This target offers a binder a mixed surface. Greasy side chains, Phe24, Leu25, Phe28 and Leu32, line one helix, while charged ones, Lys29, Arg76, Glu78 and Lys83, sit close by. A binder has to cover the grease without stranding its own charges or crowding the fit. Which side chains manage both?

The target is the allosteric (dimerisation) domain of a 2-isopropylmalate synthase, LeuA, from Chitinophagaceae. The binder is a nanobody, numbered here sequentially along its chain. Every structure and outcome below is computed by a model, and none has been tested in the laboratory.

Target sequence: MKNSYLMHIDEQTTQGIPLEDISFLSSFKANLLEELLEEISVVEVTLSNPGSNEVAALIKVGAQSGEYTGYSVAIRWEAAIAKAFESIRYHIDLIANSPVKENIN

Starting nanobody: QVQLQESGGGLVQAGGSLRLSCAVSGITLRILDVYWYRQAPGKQRELVAIIDTGSNTSYADSAKGRFTISRDNTKNTVYLQMDNLKPEDTAVYYCNALRGTDTYWGQGTQVTVSS

This is the structural model for those sequences.
Amino acid sequence: MKNSYLMHIDEQTTQGIPLEDISFLSSFKANLLEELLEEISVVEVTLSNPGSNEVAALIKVGAQSGEYTGYSVAIRWEAAIAKAFESIRYHIDLIANSPVKENIN
Amino acid sequence: QVQLQESGGGLVQAGGSLRLSCAVSGITLRILDVYWYRQAPGKQRELVAIIDTGSNTSYADSAKGRFTISRDNTKNTVYLQMDNLKPEDTAVYYCNALRGTDTYWGQGTQVTVSS
């Protein structure tokens, strides 16, 4: 990790997914959010099995503007993480297009 | 029908170079995140390079400075340029593409680096 934020990973699946690969993909996705969010301080990644052969990814990103949460379920852990980050990006885009949420510091 | 076909593997001396290709058919590359993985015999598969739909890239520490991932949307192909190859790079290399929760895999291409 070489970013200005802390990455916390909680791998709870039965698949034994390498922590290095989880960190690699999650850091890639989180670094893209730095283009949209100021002062990301923490990224939390939780992978679990919600039943069957699926992986659930719960992502929490703490930034200057607040906390963002993304959640997704997929058969592949890569897809679960990617989609969870995509839902965070979608939420940020919704906030950016809302006039009542504009802040000037 | 979506298909990913890797090519460009082979035998190379240490210090040499190879360029792998992942040709995509049945879906436009423009909407895909693409990952290169590798797996050596008896070892766990590992992620080595990422390129997203916006052409943002990232590399595993073992690949930084030696590998370059790129995409050509007009040829519907992703490339992995591998320079300064080492015996430790010997593995089957797979491309994997992601569209939301849909995933697609190639069959892999063997890279063998002799000392």
């Amino acid at each position: 990790m070489k970013n200005s934020y802390l990455m916390h990973i909680d791998e709870q699946t039965t698949q034994g997914i390498p922590l290095e690969d989880i960190s690699f993909l999650s850091s890639f996705k989180a670094n893209l959010l730095e283009e949209l969010l100021e002062e990301i301080s923490v990224v939390e990644v939780t992978l679990s099995n919600p039943g069957s052969n699926e992986v659930a990814a719960l992502i929490k990103v703490g930034a200057q503007s607040g906390e963002y949460t993304g959640y997704s379920v997929a058969i592949r852990w890569e897809a679960a993480i990617a989609k969870a980050f995509e839902s965070i990006r979608y939420h940020i885009d919704l906030i950016a297009n809302s006039p009542v949420k504009e802040n000037i510091n | 029908q979506v298909q990913l076909q890797e090519s460009g593997g082979g035998l190379v001396q240490a210090g040499g170079s190879l360029r792998l290709s992942c040709a995509v058919s049945g879906i436009t590359l423009r909407i895909l995140d693409v990952y290169w993985y590798r797996q050596a015999p008896g070892k766990q598969r590992e992620l080595v390079a990422i390129i997203d739909t916006g052409s943002n890239t990232s590399y595993a520490d073992s690949a930084k400075g030696r590998f370059t991932i790129s995409r050509d949307n007009t040829k519907n192909t992703v490339y992995l340029q591998m320079d300064n190859l080492k015996p430790e790079d010997t593995a089957v290399y797979y491309c994997n593409a992601l569209r939301g929760t849909d995933t697609y895999w190639g069959q892999g291409t063997q890279v063998t680096v002799s000392s």

Each variant changes the working design, meaning the best one so far. Try to answer each question before reading on.

## T57L with S58G

Both swaps sit in CDR2. In the starting design, binder Thr57 only grazes target Phe28, while binder Ser58 rests against target Phe24 and Phe28. Would the T57L, S58G variant be a stronger or a weaker candidate for binding the target?

Prediction: Stronger, it seems, and by a large margin. Both swaps are carried forward. Leu57 still just grazes Phe28, and Gly58 now touches Phe24 and Phe28 only lightly. The contacts don't explain the gain; perhaps the smaller Gly58 relieves crowding, but the swaps came together.

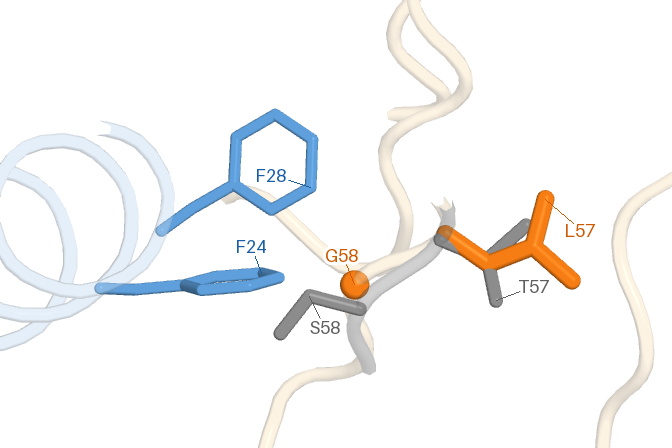
T57L and S58G beside target Phe24 and Phe28, with the old side chains in gray, the new ones in orange and the target's residues in blue. In every panel, a dashed line is a polar contact in that particular model; a bond that most other predictions lack is treated as absent in the text.

## D33Y with G58M

Binder Asp33, in CDR1, forms a salt bridge with target Lys29. Gly58 lightly touches Phe24 and Phe28. Does D33Y with G58M make this a weaker binder of the target?

Prediction: Yes, much weaker. The model no longer settles on a reliable placement for the nanobody, so there are no new contacts to trust. Tyrosine carries no negative charge to pair with Lys29, and methionine is far bulkier than glycine. Either could be to blame. The working design stays.

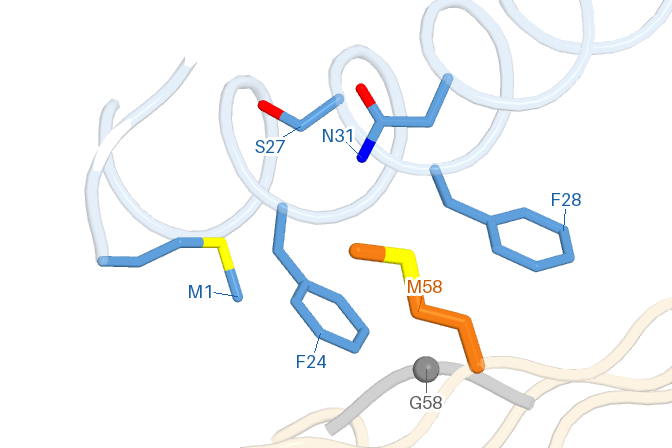
G58M with target Met1, Phe24, Ser27, Phe28 and Asn31.

## Y35E with G100M

Binder Tyr35, in CDR1, lies against target Leu25 and Glu78. Gly100, in CDR3, makes slight contact with target Ala79. I was wondering whether you might tell me if the Y35E, G100M change makes this a weaker binder of the target.

Prediction: Yes, a much weaker binder. Again the modelled pose is unreliable. Glutamate gives up tyrosine's aromatic ring and brings a negative charge near the target's own Glu78, a likely handicap, though G100M may share the blame. Neither swap is kept.

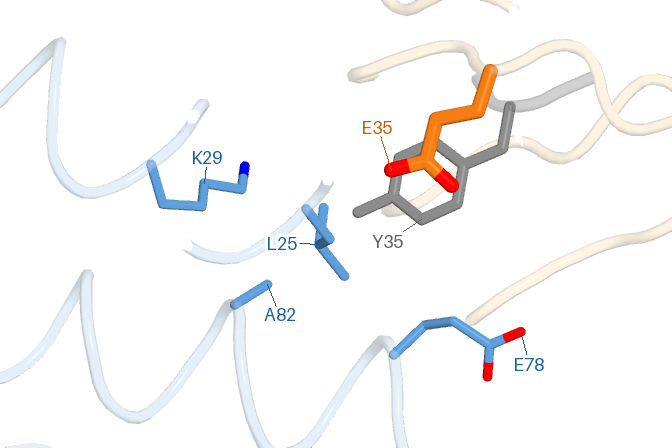
Y35E with target Leu25, Lys29, Glu78 and Ala82.

## D33I with Y59P

Asp33 still pairs with target Lys29, and binder Tyr59, in CDR2, brushes target Met1 and Phe24. I'd be very thankful if you could tell me whether the D33I, Y59P variant loses or gains affinity relative to the working design.

Prediction: It loses affinity, by a wide margin. No dependable pose emerges. Isoleucine is greasy and uncharged, so it can't replace the salt bridge to Lys29. That probably hurts, but the effect of Y59P can't be separated from it. The working design is unchanged.

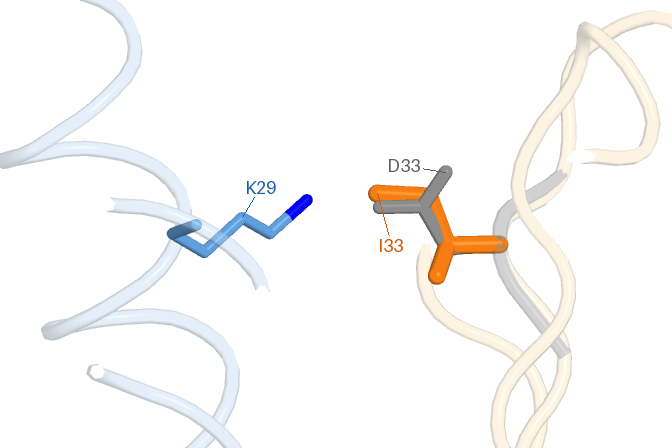
D33I laid onto the earlier design's pose, with target Lys29.

## D33K with T103S

Here the CDR1 aspartate that pairs with target Lys29 becomes a lysine. In CDR3, binder Thr103, which sits against target Arg76, becomes a serine. Would this variant be a stronger or a weaker candidate for binding the target?

Prediction: Much weaker, it seems. The model can't place this variant with confidence. Lys33 would set a positive charge near the positive Lys29, so repulsion is a reasonable suspect, with T103S a possible contributor. Both swaps are dropped.

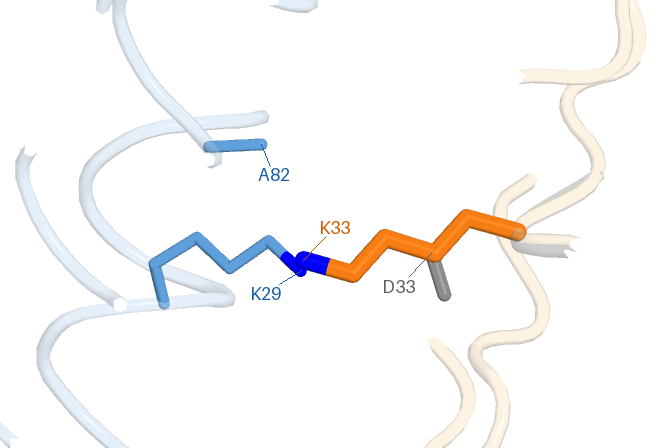
D33K laid onto the earlier design's pose, with target Lys29 and Ala82.

## I50V with N56W

Both positions are in CDR2. Binder Ile50 nestles among target Phe24, Leu25 and Phe28, and binder Asn56 covers part of Phe28 and Leu32. Does I50V with N56W make this a weaker binder of the target?

Prediction: Yes, far weaker. The predicted placement is unreliable. Valine is slightly smaller than isoleucine and fills less of the greasy patch, while tryptophan is much larger than asparagine and may not fit. The pair doesn't show which matters more. The working design stands.

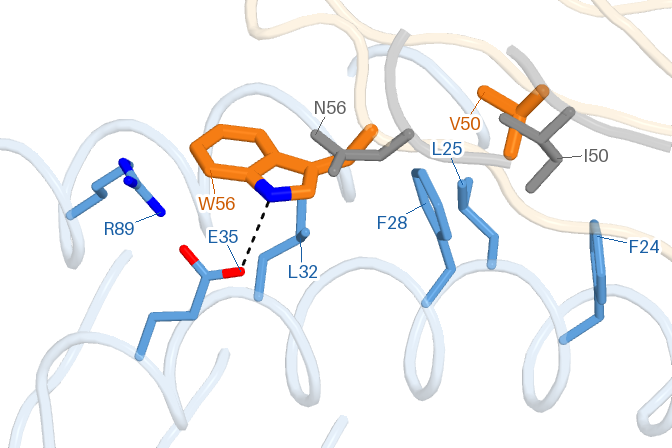
I50V and N56W with target Phe24, Leu25, Phe28, Leu32, Glu35 and Arg89.

## I50T with G58T

Ile50 again covers target Phe24, Leu25 and Phe28, with Gly58 lightly touching the two phenylalanines. I was wondering whether you might tell me if swapping both to threonine makes this a weaker binder of the target.

Prediction: Yes, a much weaker binder. No trustworthy pose results. Thr50 is smaller and more polar than isoleucine, a poor match for a greasy patch. Thr58 also restores bulk where glycine sits, so the cause remains shared. Neither swap is carried forward.

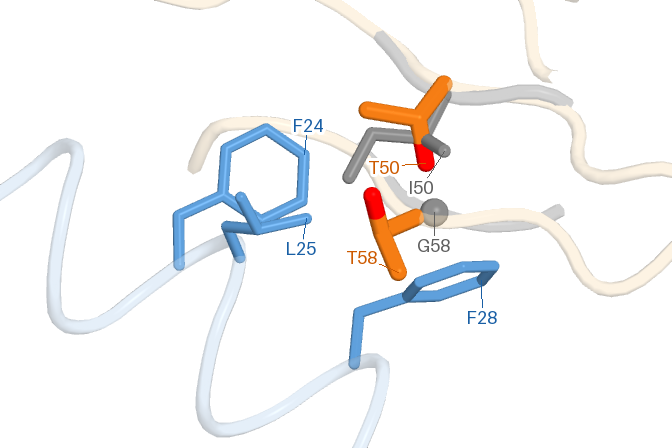
I50T and G58T laid onto the earlier design's pose, with target Phe24, Leu25 and Phe28.

## L98K

This swap comes alone. Binder Leu98, in CDR3, sits against target Glu78 and Ala79. I'd be very thankful if you could tell me whether the L98K variant loses or gains affinity relative to the working design.

Prediction: It loses affinity, and heavily. The pose becomes unreliable. An opposite charge on nearby Glu78 evidently isn't enough to rescue Lys98 in the model; the likely cost is putting a charged side chain where a greasy one met Ala79. With no second swap, the loss belongs to L98K. Leu98 stays.

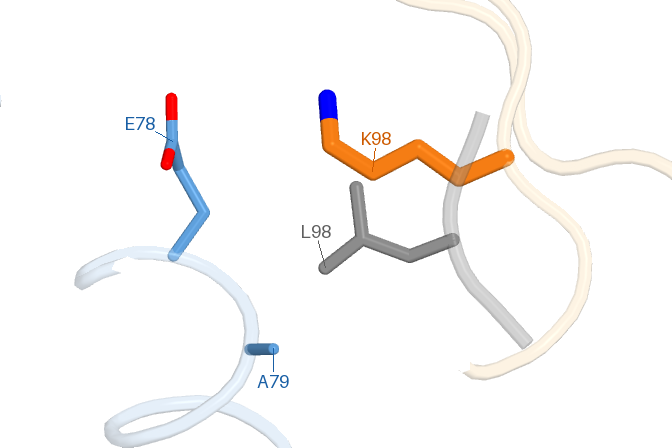
L98K with target Glu78 and Ala79.

## T103L

Binder Thr103, in CDR3, rests against target Arg76. Would the T103L variant be a stronger or a weaker candidate for binding the target?

Prediction: Neither; it seems equivalent. Leu103 rests against Arg76 just as threonine does. The extra greasy bulk appears to find no new partner, which may be why nothing changes. The working design keeps Thr103.

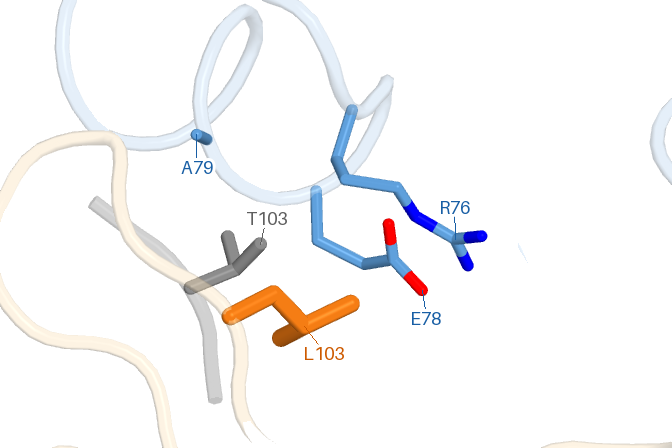
T103L with target Arg76, Glu78 and Ala79.

## T103H

The same threonine, still against target Arg76, now becomes a histidine. Does T103H make this a weaker binder of the target?

Prediction: No, binding is essentially unchanged. His103 also keeps the contact with Arg76. An aromatic, polar ring does no better or worse here than threonine, so this position seems forgiving. Thr103 remains.

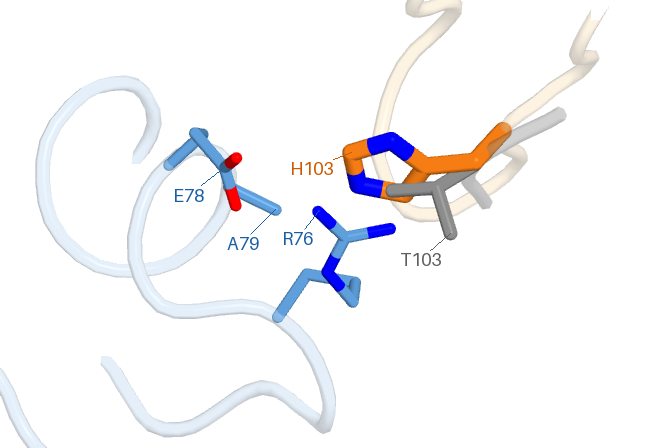
T103H with target Arg76, Glu78 and Ala79.

## D33E with T101D

Asp33 holds its salt bridge with target Lys29. Binder Thr101, in CDR3, lies against target Ala74 and Lys83. I was wondering whether you might tell me if the D33E, T101D change makes this a weaker binder of the target.

Prediction: Not weaker; stronger, in fact. Both swaps join the working design. Glu33 preserves the salt bridge with Lys29, and Asp101 forms a new one with Lys83. That added charge pairing is a plausible source of the gain, though the swaps weren't tested apart.

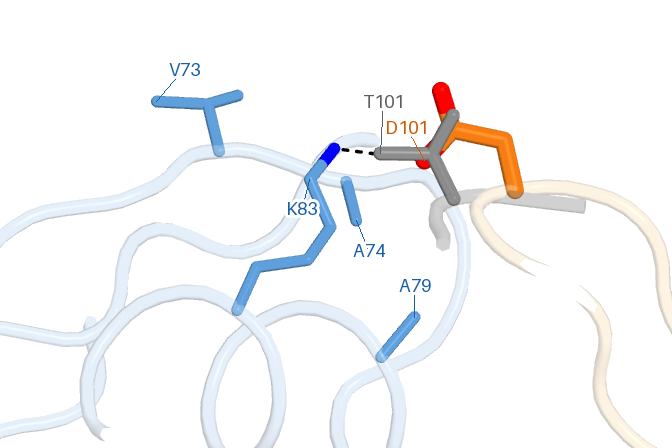
T101D with target Val73, Ala74, Ala79 and Lys83.

## Y35R with Y59A

Tyr35 sits against target Glu78, and Tyr59 lightly touches target Phe24. I'd be very thankful if you could tell me whether the Y35R, Y59A variant loses or gains affinity relative to the working design.

Prediction: It loses affinity, by a large amount. Yet Arg35 lies against both Leu25 and Glu78, and Ala59 still touches Phe24. Binder Asp61 even gains a hydrogen bond to the backbone of target Met1. On the other side, Leu98 loses its packing against Ala79. The contacts only partly explain so large a drop; losing tyrosine's ring may matter. The working design stays.

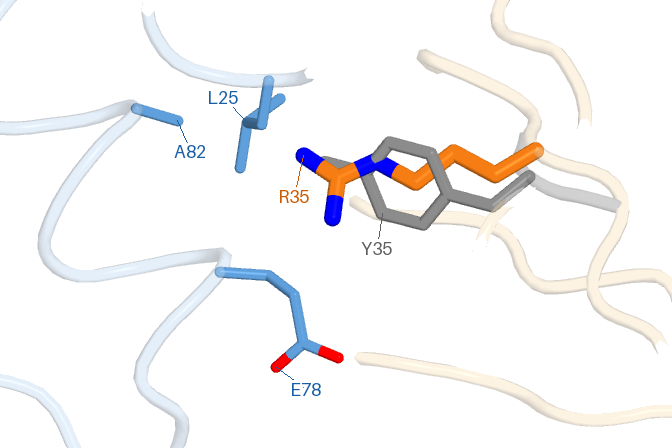
Y35R with target Leu25, Glu78 and Ala82.

## N56K with L57R

In CDR2, Asn56 covers target Phe28 and Leu32, while Leu57 grazes Phe28. Would the N56K, L57R variant be a stronger or a weaker candidate for binding the target?

Prediction: Neither; it seems equivalent. Lys56 keeps both contacts and adds a salt bridge with target Glu35, while Arg57 still only grazes Phe28. The extra bridge brings no predicted net benefit, and the contacts don't say why. Neither swap is kept.

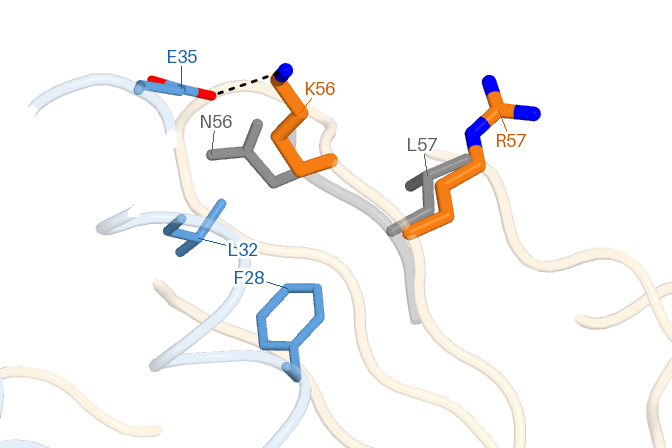
N56K and L57R with target Phe28, Leu32 and Glu35.

## N96F

Binder Asn96, in CDR3, makes only slight contact with target Arg76 and Glu78. Does N96F make this a weaker binder of the target?

Prediction: No, a stronger one. Phe96 now lies firmly against Glu78. The larger aromatic side chain probably covers more of the target's surface than asparagine did. Since the swap stands alone, the gain is its own, and Phe96 enters the working design.

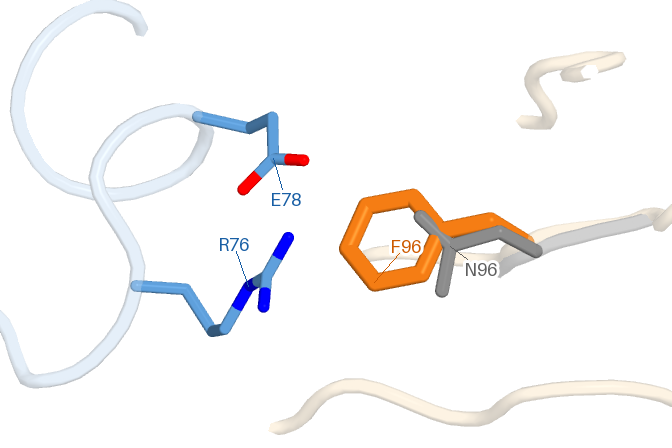
N96F with target Arg76 and Glu78.

## Y35T with D52H

Tyr35 lies against target Leu25 and Glu78, and binder Asp52, in CDR2, against Phe28. I was wondering whether you might tell me if the Y35T, D52H change makes this a weaker binder of the target.

Prediction: Yes, a much weaker binder. Thr35 holds no steady contact with the target. His52 covers Phe28 and Leu32, but elsewhere Ile50 loses Leu25 and Ala60 loses Phe24. Threonine is probably too small to replace the tyrosine ring, though D52H could contribute. Both swaps are rejected.

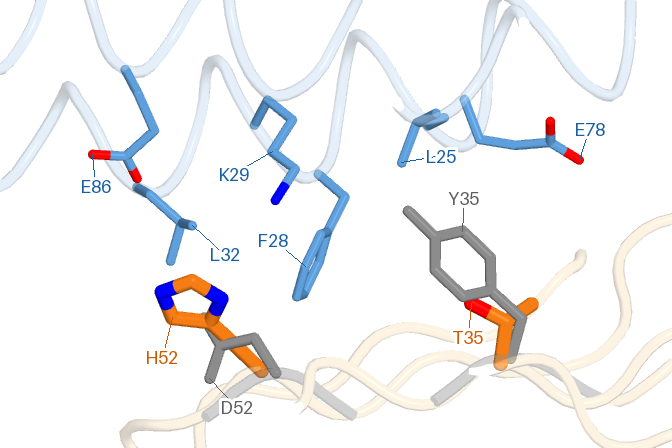
Y35T and D52H with target Leu25, Phe28, Lys29, Leu32, Glu78 and Glu86.

## E33Q with L57S

Glu33 forms a salt bridge with target Lys29, and Leu57 grazes Phe28. I'd be very thankful if you could tell me whether the E33Q, L57S variant loses or gains affinity relative to the working design.

Prediction: Neither gain nor loss. Gln33 replaces the salt bridge with a hydrogen bond to Lys29, and Ser57 still grazes Phe28. A polar partner for Lys29 may suffice, even without full charge. The working design keeps Glu33 and Leu57.

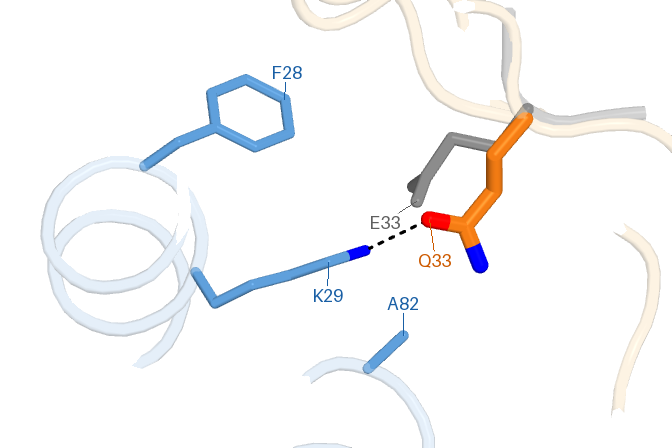
E33Q with target Phe28, Lys29 and Ala82.

## D101E

Asp101 both rests against target Lys83 and forms a salt bridge with it. Would the D101E variant be a stronger or a weaker candidate for binding the target?

Prediction: Neither; it seems equivalent. Glu101 keeps the same contact and the same salt bridge. Both side chains carry a negative charge, which is probably what counts here. Asp101 stays.

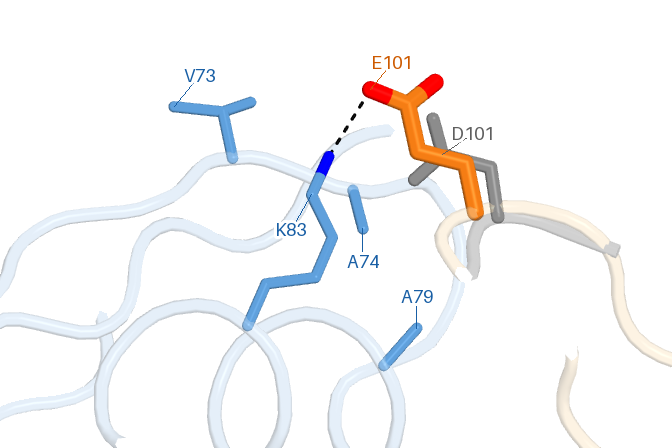
D101E with target Val73, Ala74, Ala79 and Lys83.

## What this target wants from a binder

The best design overall carries D33E, T57L, S58G, N96F and T101D, and its predicted improvement over the start is large.

Final nanobody: QVQLQESGGGLVQAGGSLRLSCAVSGITLRILEVYWYRQAPGKQRELVAIIDTGSNLGYADSAKGRFTISRDNTKNTVYLQMDNLKPEDTAVYYCFALRGDDTYWGQGTQVTVSS

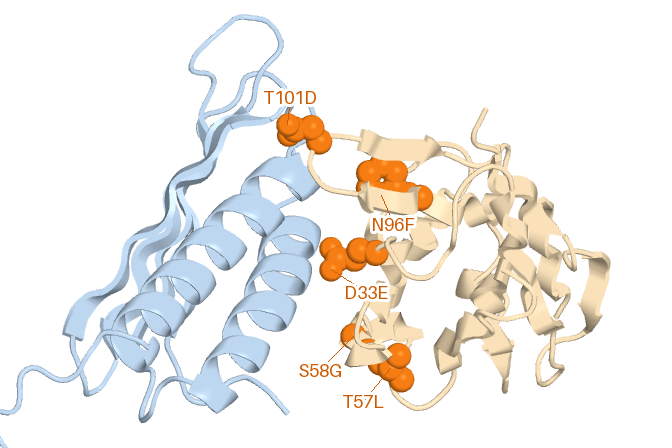
The whole final complex, with the target in pale blue, the binder in pale orange and the side chains that differ from the start as orange spheres.

The predictions favor a greasy core with charged partners around it. Ile50 covers Phe24, Leu25 and Phe28, Leu47 adds to the cover on Phe24, and Leu98 meets Ala79. Keep these greasy: lysine at 98 fails on its own, and valine or threonine at 50 appears only in failing pairs.

At 35, keep tyrosine. Glutamate, arginine and threonine all accompany large predicted losses, though always with a second swap. At 96, a large aromatic is favored over asparagine.

Toward Lys29, position 33 wants an acid or at least a polar partner such as glutamine; tyrosine, isoleucine and lysine all sit in failing pairs. Toward Lys83, either acid serves at 101.

Glycine at 58 looks safest, since methionine and threonine there came with failures, but no variant isolates it. Positions 57 and 103 tolerate variety, so they are poor places to look for gains. Above all, avoid putting a positive charge beside Lys29 or against Ala79, and don't assume that an extra salt bridge always helps.